# Designing an antibody against the FMN-binding protein of Brenneria rubrifaciens

Target sequence: MKKLIPAMLTALTLSFSLSAHSSATAPYKDGTYTGKGQGKEGEIEVSVSIKDGQIVNAEVVKHEDTEALMMGVVDNVVPELIEKQDINDVDAVTGATMSSDGVINAIKQALEQAKN

Starting antibody Fv, with each chain numbered sequentially: VH: DVQLQESGPSLVKPSQTLSLTCSVTGDSVIAISLSWIRKFPGNRLEYMGYVNYLGSPSYNPSLKSRISITRDTSKNQYYLDLNSVTTEDTATYYCANSLGEYWGQGTLVTVSA VL: DIVLTQSPATLSVTPGNSVSLSCRASQSIGQYLHWYQQKSHESPRLLIKFDGIKLSGIPSRFSGSGSGTDFTLSINSVETEDFGMYFCQQLNTTPFTFGGGTKLEIK

This is the structural model for those sequences.
């Protein structure tokens, strides 16, 4: 969190412009974007949510892979994505490589649509 | 790192509902898939069920009419409700992520009159 | 439900010797088997996931092998800290059942 203490003098001028404080430097436009990738047993579809220029969630909305495997992938990949804010810094889950790659690639596809 | 903590009563009367909370904390914690497991006296583990990352539950058929697993993602809390308990439900109750990589410390619940 | 049968129920061993613990599934579960250690008054600790992947920090003396219905946890040169309960869990088909456990105890 940046400490913009002097700038917090409360913008009564026009200006709840302080509410726009993060999005001007973010690589992503706010919205919800879907992407697809190839998993172990079939196509994986994810939904990625951007709010205030930040990735705030990613959900696997469709898959045909083993449920336990997908739960493990999501539970590791999504928190790492939220922490790092860059899908290229997120590691595949050991022992679930094909399912992880499917989710990661689907997220990459969704994020390409969110750029600008 | 993810940390899990069970909370709730340690003593429940027969025919009542056992209600437990699993609080999930850590950096960048969002909705995960969360399982409830219990250990009976005599070291037998029973998988009770899970709620997945979309909020969809799956229950052990042996408990299906009595069990509910729910969540509040705004609090990062997960709940177990087990209705109509008997002394056979006396056990140590654990929450864990669905792969079993992180476990709570466990909470002993005794069902007794 | 998929039944996991662990054998033996109790295994007595002198530290320094090696042991093998068996888990047999009532139907094929592919590679989707976990091994846990549980010491007295502790929560289960995941040792091996998906039939052979050792978790970070688990000693090299532990290894998992097998596939389908027959699985083995091997502990080479058992140390005193290894005594306790060992459980297998299948994650192929809900409910994700556990085996009955093997107690590893000092001979």
């Amino acid at each position: 969190m940046k400490k913009l203490i002097p700038a917090m003098l409360t913008a009564l001028t026009l200006s709840f412009s302080l509410s726009a404080h993060s999005s001007a430097t973010a690589p992503y436009k706010d919205g919800t974007y879907t992407g697809k990738g190839q998993g172990k047993e079939g196509e994986i579809e994810v939904s990625v949510s951007i709010k205030d220029g930040q990735i705030v969630n990613a959900e696997v909305v469709k898959h045909e892979d083993t449920e336990a495997l997908m739960m493990g992938v999501v539970d590791n990949v999504v928190p790492e994505l939220i922490e790092k804010q860059d899908i290229n810094d997120v590691d595949a889950v050991t022992g679930a490589t094909m399912s992880s790659d499917g989710v990661i690639n689907a997220i990459k596809q969704a994020l390409e649509q969110a750029k600008n | 790192d993810v940390q899990l903590q069970e909370s709730g009563p340690s003593l429940v009367k027969p025919s009542q509902t056992l209600s437990l909370t699993c609080s999930v904390t850590g950096d960048s914690v969002i909705a995960i898939s969360l399982s409830w497991i219990r250990k009976f006296p005599g070291n037998r583990l029973e998988y009770m069920g899970y709620v997945n990352y979309l909020g969809s539950p799956s229950y052990n058929p042996s408990l299906k009419s009595r069990i509910s697993i729910t969540r509040d993602t705004s609090k990062n809390q997960y709940y177990l409700d087990l209705n109509s308990v008997t002394t056979e439900d006396t056990a140590t109750y654990y929450c864990a992520n669905s792969l079993g990589e992180y476990w709570g410390q466990g909470t002993l619940v005794t069902v007794s009159a | 439900d998929i039944v996991l049968t662990q054998s033996p129920a109790t295994l007595s061993v002198t530290p320094g010797n090696s042991v093998s613990l068996s888990c047999r599934a009532s139907q094929s579960i592919g590679q989707y088997l976990h091994w846990y250690q549980q010491k007295s008054h502790e929560s289960p600790r995941l040792l091996i996931k998906f039939d052979g992947i050792k978790l970070s920090g688990i000693p090299s003396r532990f290894s998992g092998s097998g596939s389908g219905t027959d699985f083995t946890l091997s502990i080479n040169s058992v140390e005193t800290e290894d005594f306790g309960m060992y459980f297998c869990q299948q994650l192929n088909t809900t409910p994700f059942t556990f085996g009955g456990g093997t107690k590893l105890e000092i001979k």

All structures and binding effects here were predicted by computation, and none was measured.

## Heavy Ser33 to Met and Tyr53 to Phe

Heavy Ser33 lay against target Met71 and hydrogen bonded through its backbone to Asp75. Heavy Tyr53 packed against target Val60, Met70, Met71 and Val74.

Together, the swaps were computed to be strongly unfavorable, and the starting design remained the baseline. No reliable pose emerged. Methionine may have crowded a tight spot, or the tyrosine hydroxyl may have been missed.

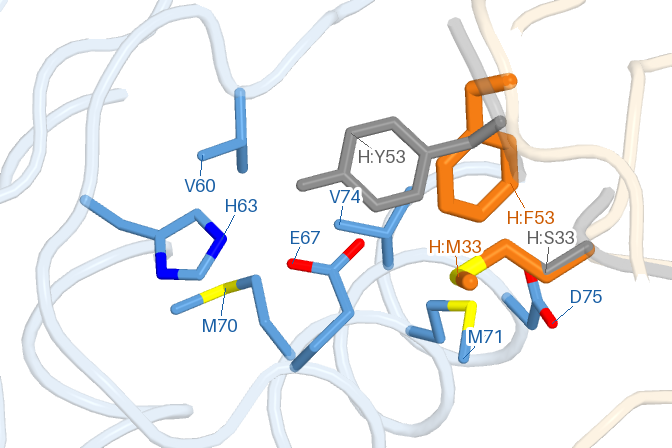
Heavy Ser33 to Met and Tyr53 to Phe overlaid on the earlier pose near target Met71 and Asp75, with old side chains gray, new ones orange and target residues blue. These views use one predicted model apiece and draw its polar contacts as dashes; the discussion ignores those that don't recur across predictions.

## Heavy Ser33 to Thr, Tyr50 to Lys, Leu99 to Pro and Glu101 to Phe

Heavy Ser33 and Tyr50 both touched target Met71, while heavy Leu99 rested on target Gly72 and heavy Glu101 grazed target Asn76.

Predicted affinity decreased sharply. The complex could not be placed with confidence, though a charge beside Met71 and a proline constraining CDR-H3 were both plausible causes.

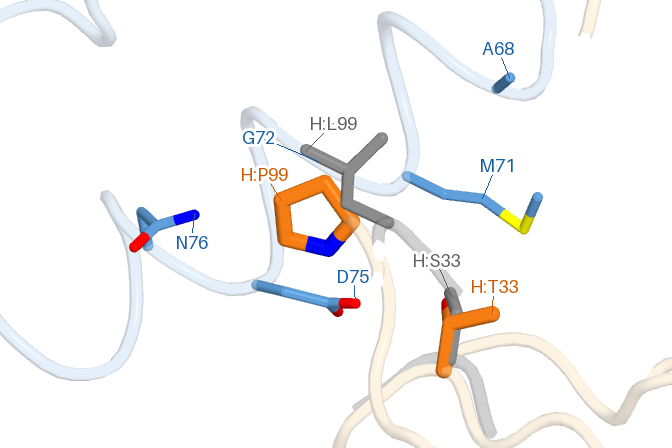
Heavy Ser33 to Thr and Leu99 to Pro overlaid on the earlier pose by target Met71, Gly72 and Asp75.

## Heavy Tyr50 to Lys and Tyr53 to Lys

Both tyrosines covered target Met71, with heavy Tyr53 extending over the neighboring nonpolar residues.

The calculation heavily disfavored this candidate and gave no dependable pose. Flexible, charged lysines were probably poor substitutes for broad rings on a greasy patch.

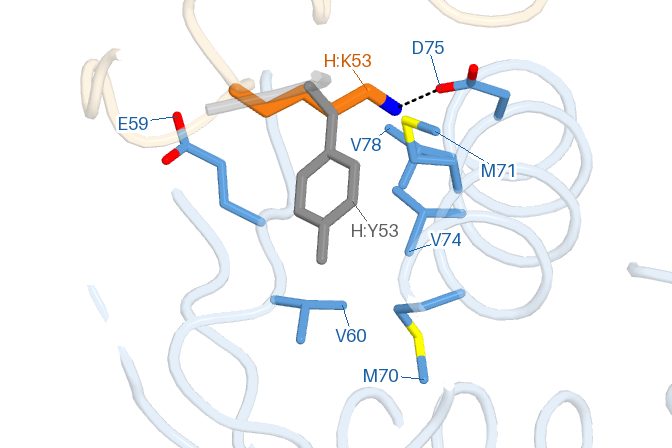
Heavy Tyr53 to Lys beside target Val60, Met70, Met71 and Val74.

## Heavy Ser28 to Trp and Ile32 to Asn, light Tyr32 to Ser

Heavy Ser28 brushed target Glu83, and heavy Ile32 leaned on target Asp75. Light Tyr32 hydrogen bonded to target Lys40 and packed against Thr66.

These swaps were expected to reduce affinity greatly. The pose was uncertain, but trading two substantial side chains for smaller polar ones may have cost packing.

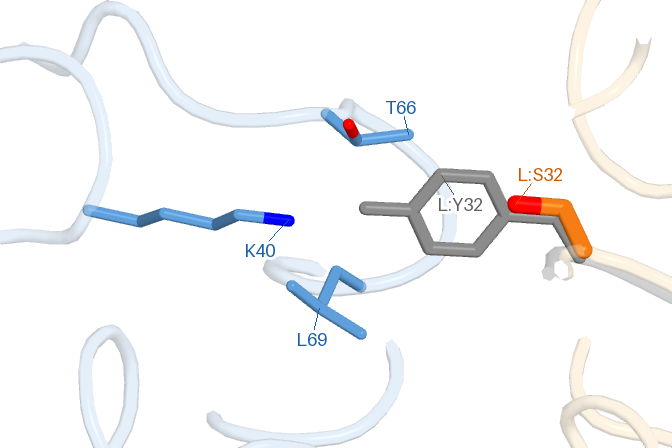
Light Tyr32 to Ser overlaid on the earlier pose near target Lys40, Thr66 and Leu69.

## Heavy Ser33 to Asp, light Tyr32 to Trp

This candidate revisited heavy Ser33, next to target Met71 and Asp75, and light Tyr32, next to target Lys40 and Thr66.

It was predicted to diminish binding severely, again without a trustworthy pose. The new aspartate could have repelled target Asp75, and tryptophan may have been too bulky.

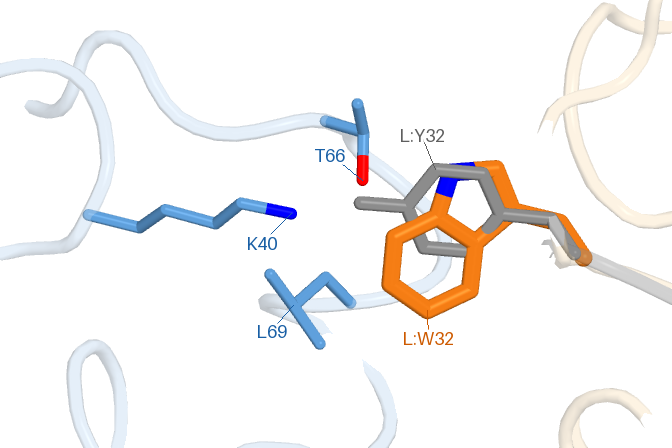
Light Tyr32 to Trp with target Lys40, Thr66 and Leu69.

## Heavy Leu54 to Ile, light Phe50 to Tyr

Heavy Leu54 sat against target Glu59, and light Phe50 against target Leu69.

Conservative as they looked, the swaps were computed to be unfavorable. With no firm pose, neither the altered branching nor the added hydroxyl could be blamed.

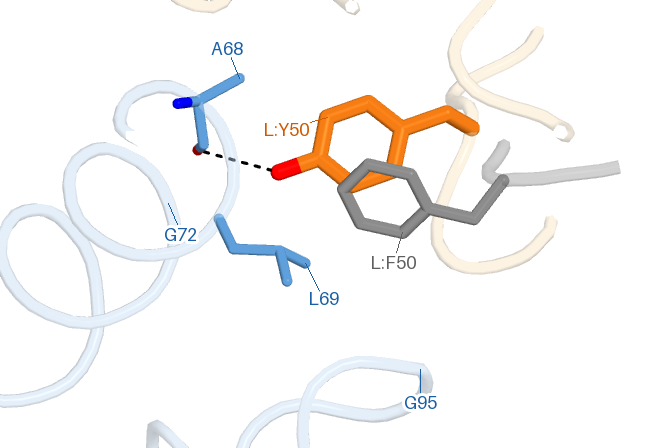
Light Phe50 to Tyr near target Ala68, Leu69, Gly72 and Gly95.

## Heavy Ile32 to Leu and Tyr53 to Asn

Heavy Ile32 contacted target Asp75, while heavy Tyr53 spanned the patch around target Met70 and Met71.

Predicted affinity decreased, so the starting design was still the baseline. The pose was unresolved, but asparagine seemed too small and polar to replace the ring.

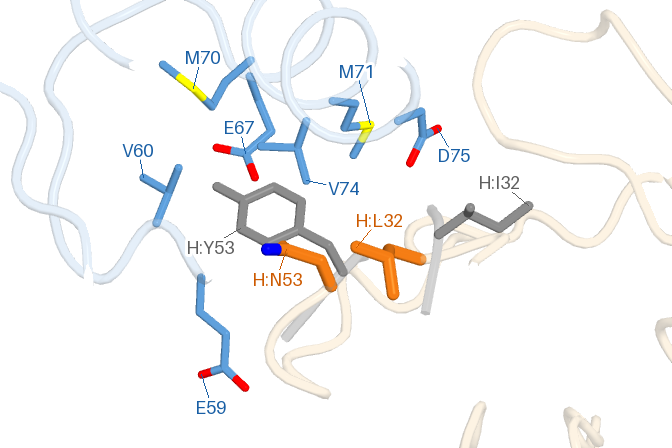
Heavy Ile32 to Leu and Tyr53 to Asn beside target Val60, Met70, Met71 and Asp75.

## Heavy Ile30 to Val, light Tyr32 to Ile

Heavy Ile30 only skimmed target Asn57, Pro79 and Ile82. Light Tyr32 held its hydrogen bond to target Lys40 and its contact with Thr66.

The calculation favored this pair, which became the baseline. Heavy Val30 settled against target Pro79. Light Ile32 gave up the hydrogen bond but packed against both Thr66 and Leu69, suggesting that a medium nonpolar side chain suited the site. Elsewhere, heavy Ser98 and light Phe96 lost their packing against target Met71.

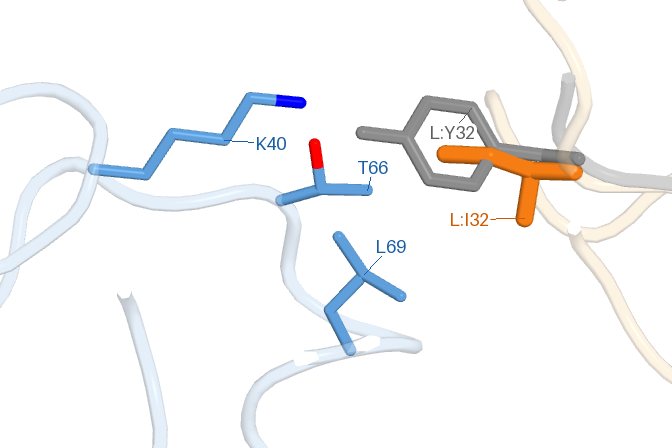
Light Tyr32 to Ile with target Lys40, Thr66 and Leu69.

## Heavy Ile32 to Leu, light Gly30 to Asp, Gly52 to Asn and Phe96 to Tyr

Heavy Ile32 lay on target Asp75, and light Phe96 just reached target Ala68. Neither light glycine made steady contact.

The swaps were predicted to boost binding, and all were carried forward. Heavy Leu32 kept the Asp75 contact and light Tyr96 packed against Ala68, while light Asp30 and Asn52 had no stable partners. Heavy Asn52 and Ser98 gained packing against target Met71, and Ser98 hydrogen bonded to Asp75. That tighter center may have outweighed lost contacts with target Ala68 and Leu69 elsewhere. Leucine's acceptance here also made heavy Tyr53 to Asn the likelier problem in the earlier pairing.

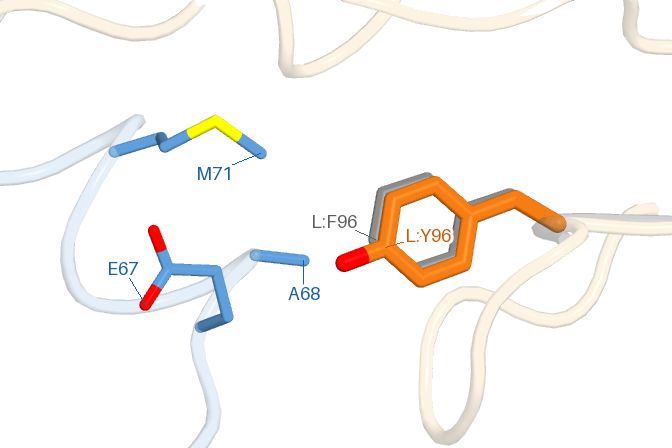
Light Phe96 to Tyr near target Glu67, Ala68 and Met71, with the old binder overlaid on the new pose.

## Heavy Ala31 to Pro and Leu54 to Asn, light Ile53 to Val

Heavy Ala31 had no steady partner, heavy Leu54 packed against target Glu59, and light Ile53 against target Thr94.

Predicted affinity increased, giving a new baseline. The new side chains touched only lightly: heavy Pro31 at target Asp75, heavy Asn54 at Glu59 and Val60, and light Val53 at Thr94 and Gly95. Heavy Leu32 traded packing for a backbone hydrogen bond to Asp75, and heavy Val30 loosened from Pro79. Proline may have steadied CDR-H1, and asparagine may have suited the acidic edge.

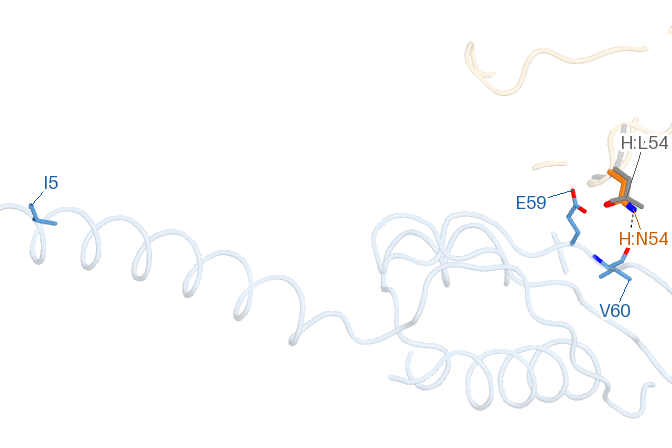
Heavy Leu54 to Asn beside target Glu59 and Val60.

## Heavy Ser56 to Glu, light Leu55 to Glu and Leu91 to Ser

Of these residues, only light Leu91 made steady contact, with target Ala68.

This candidate was expected to enhance affinity and became the baseline. Neither glutamate engaged the target, light Ser91 merely grazed Thr66 and Ala68, and light Tyr96 eased off Ala68. However, heavy Tyr50 and Tyr53 gained packing against target Glu67. The smaller serine perhaps let the target settle toward them, though no swap was tested alone.

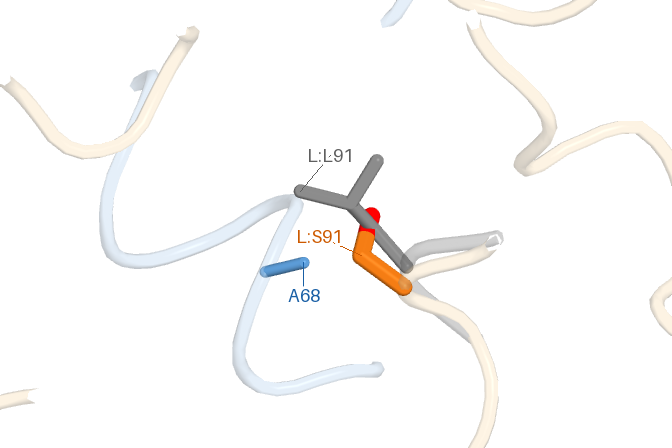
Light Leu91 to Ser near target Ala68, with the old binder overlaid on the new pose.

## Heavy Ser28 to Tyr and Asn54 to Val, light Phe50 to Tyr

Heavy Ser28 had no stable contact. In this baseline, heavy Asn54 hydrogen bonded to the backbone of target Val60, and light Phe50 covered target Leu69 and Gly95.

The combination was disfavored by the calculation. Heavy Tyr28 found no partner, light Tyr50 added target Ala96, and heavy Val54 packed against Glu59 but could not supply asparagine's hydrogen bond. Heavy Tyr53 also lost its hold on target Glu67, and heavy Ser98 its bond to Asp75. Those losses probably outweighed a new bond from heavy Glu101 to target Asn76.

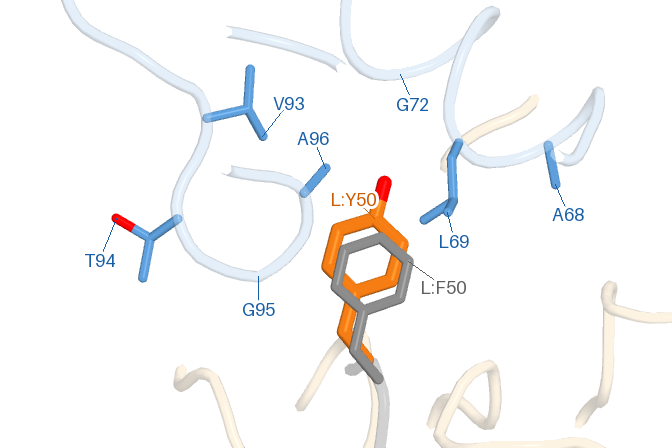
Light Phe50 to Tyr near target Leu69, Gly95 and Ala96.

## Heavy Gly26 to Arg, light Ser91 to Arg and Tyr96 to Phe

Heavy Gly26 lacked steady contacts, while light Ser91 and Tyr96 brushed the region around target Ala68.

The swaps were predicted to diminish binding. Light Phe96 packed against Ala68, but both arginines made only glancing contacts. The pose shifted and heavy Tyr53 let go of target Glu67, possibly because of the added bulk at light position 91.

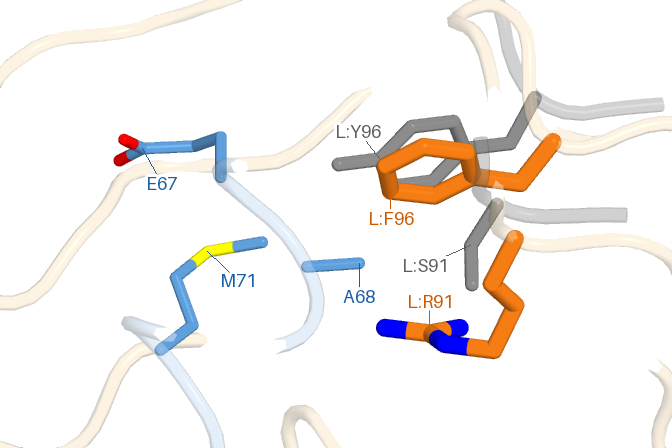
Light Ser91 to Arg and Tyr96 to Phe with target Glu67, Ala68 and Met71.

## Heavy Val30 to Leu and Leu99 to Tyr, light Glu55 to Leu

Heavy Val30 grazed target Pro79, heavy Leu99 rested on target Gly72, and light Glu55 had no steady partner.

Predicted affinity decreased. Yet heavy Tyr99 packed against target Leu69, Gly72 and Val93 and hydrogen bonded to the backbones of Leu69 and Val73. The two new leucines added little, and the pose moved. The contacts did not explain this result.

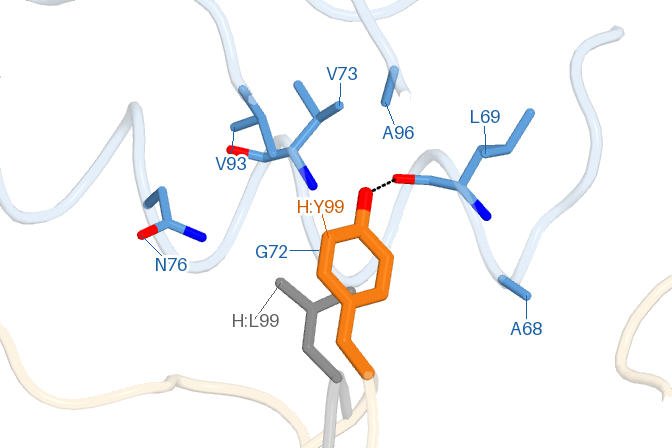
Heavy Leu99 to Tyr among target Leu69, Gly72, Val73 and Val93.

## Heavy Ser28 to His, Val29 to Ile and Ser98 to Gly

Heavy Ser28 made no steady contact, and heavy Val29 touched target Pro79. Heavy Ser98 packed against target Met71 and hydrogen bonded to Asp75.

Predicted affinity was essentially unchanged, and the baseline stayed. In a shifted pose, heavy His28 and Ile29 had no stable partners and Gly98 only skimmed Asp75. A new hydrogen bond from heavy Glu101 to target Asn76 may have compensated.

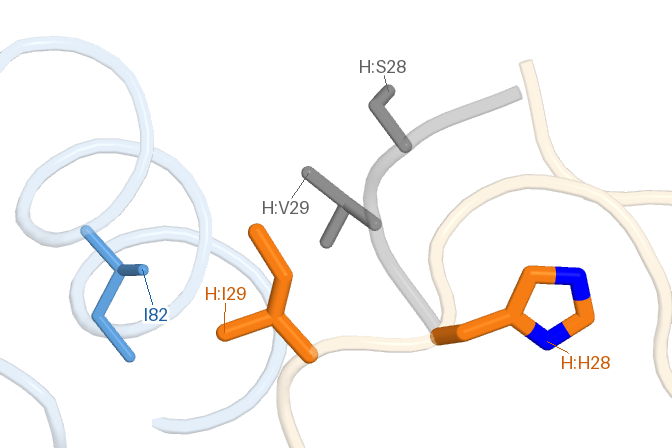
Heavy Ser28 to His and Val29 to Ile with target Ile82, the old binder overlaid on the new pose.

## Heavy Gly26 to Leu and Tyr53 to His

Heavy Gly26 had no steady partner. Heavy Tyr53 packed against target Val60, Glu67, Met70, Met71 and Val74, and hydrogen bonded to His63 and Glu67.

This pair was computed to be unfavorable. The pose shifted, heavy Leu26 stayed unengaged, and heavy His53 retained only Val74, although heavy Glu101 again bonded to target Asn76. The smaller ring apparently could not both cover the nonpolar patch and reach its polar rim.

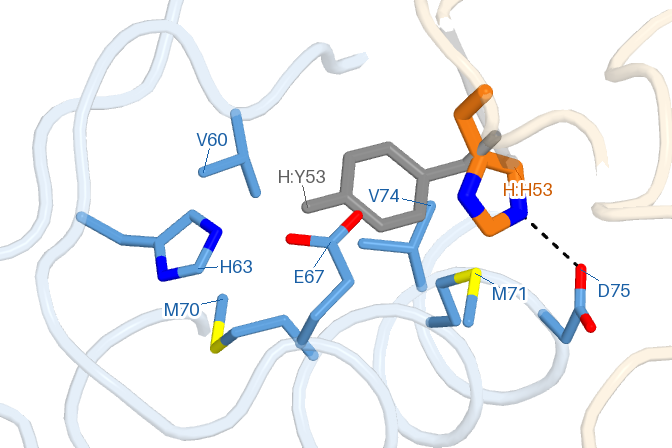
Heavy Tyr53 to His near target His63, Glu67, Met71 and Val74.

## Heavy Pro31 to Leu, Tyr50 to Lys and Tyr102 to Ser

Heavy Pro31 lacked steady contact, heavy Tyr50 lay against target Glu67 and Met71, and heavy Tyr102 brushed target Lys2.

The swaps were expected to reduce affinity substantially. Heavy Leu31 and Ser102 made no lasting contacts, and Lys50 kept Met71 but formed no salt bridge with Glu67. As the pose moved, heavy Asn52 lost its packing on Met71 and Tyr53 lost Glu67, suggesting that the Tyr50 ring had helped position its neighbors.

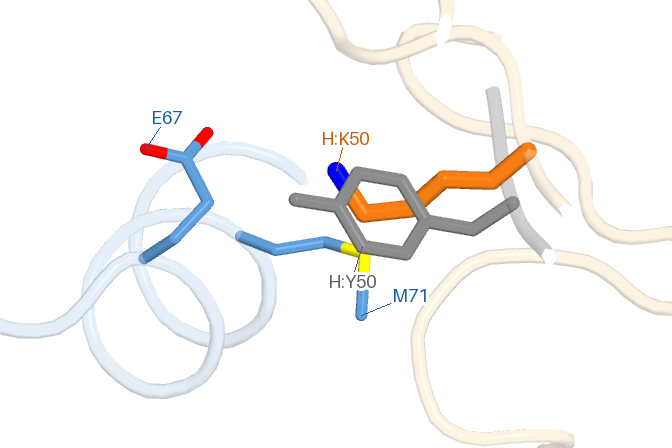
Heavy Tyr50 to Lys beside target Glu67 and Met71.

## The best design and what the target wants

The best design came from the candidate with heavy Ser56 to Glu and light Leu55 to Glu and Leu91 to Ser. It also inherited heavy Val30, Pro31, Leu32 and Asn54, and light Asp30, Ile32, Asn52, Val53 and Tyr96. Its predicted affinity was far above the start's, with a confidently modeled interface.

Final sequence: VH: DVQLQESGPSLVKPSQTLSLTCSVTGDSVVPLSLSWIRKFPGNRLEYMGYVNYNGEPSYNPSLKSRISITRDTSKNQYYLDLNSVTTEDTATYYCANSLGEYWGQGTLVTVSA VL: DIVLTQSPATLSVTPGNSVSLSCRASQSIDQILHWYQQKSHESPRLLIKFDNVKESGIPSRFSGSGSGTDFTLSINSVETEDFGMYFCQQSNTTPYTFGGGTKLEIK

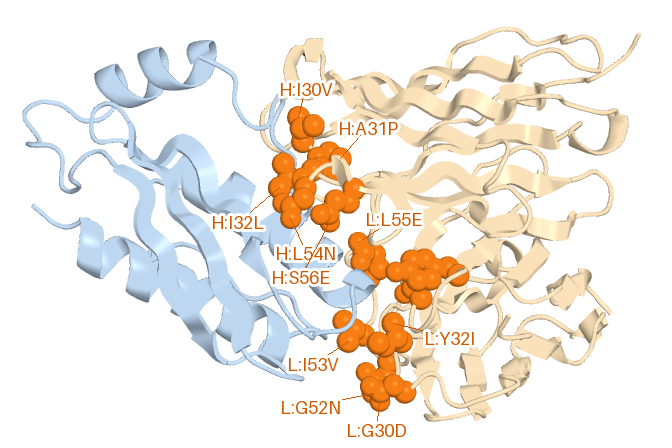
The final complex, with the target pale blue, the binder pale orange and side chains that differ from the start as orange spheres.

The predictions favored a heavy chain centered on the target helix bearing Glu67, Met71 and Asp75. Heavy Tyr50 and Tyr53 supplied aromatic cover for Met71, with Tyr53 and heavy Asn52 hydrogen bonding to Glu67. Small heavy Ser33 and the backbone of heavy Leu32 bonded to Asp75, as did the more replaceable heavy Ser98. Polar heavy Asn54 reached the backbone of target Val60.

Around that center, the calculation favored moderately sized nonpolar residues: heavy Leu99 on target Gly72, light Ile32 and Phe50 on Leu69, and light Val53 on Thr94. Light position 91 did best small, and in the final model light Asp30 formed a salt bridge with target Lys40.

Because swaps always came in groups, the warnings are inferences. The predictions argued against replacing heavy Tyr53, putting lysine at heavy position 50, enlarging or charging heavy Ser33, and adding a hydroxyl to light Phe50. Extra contacts at the edges were not favored when they came with a looser hold on target Glu67.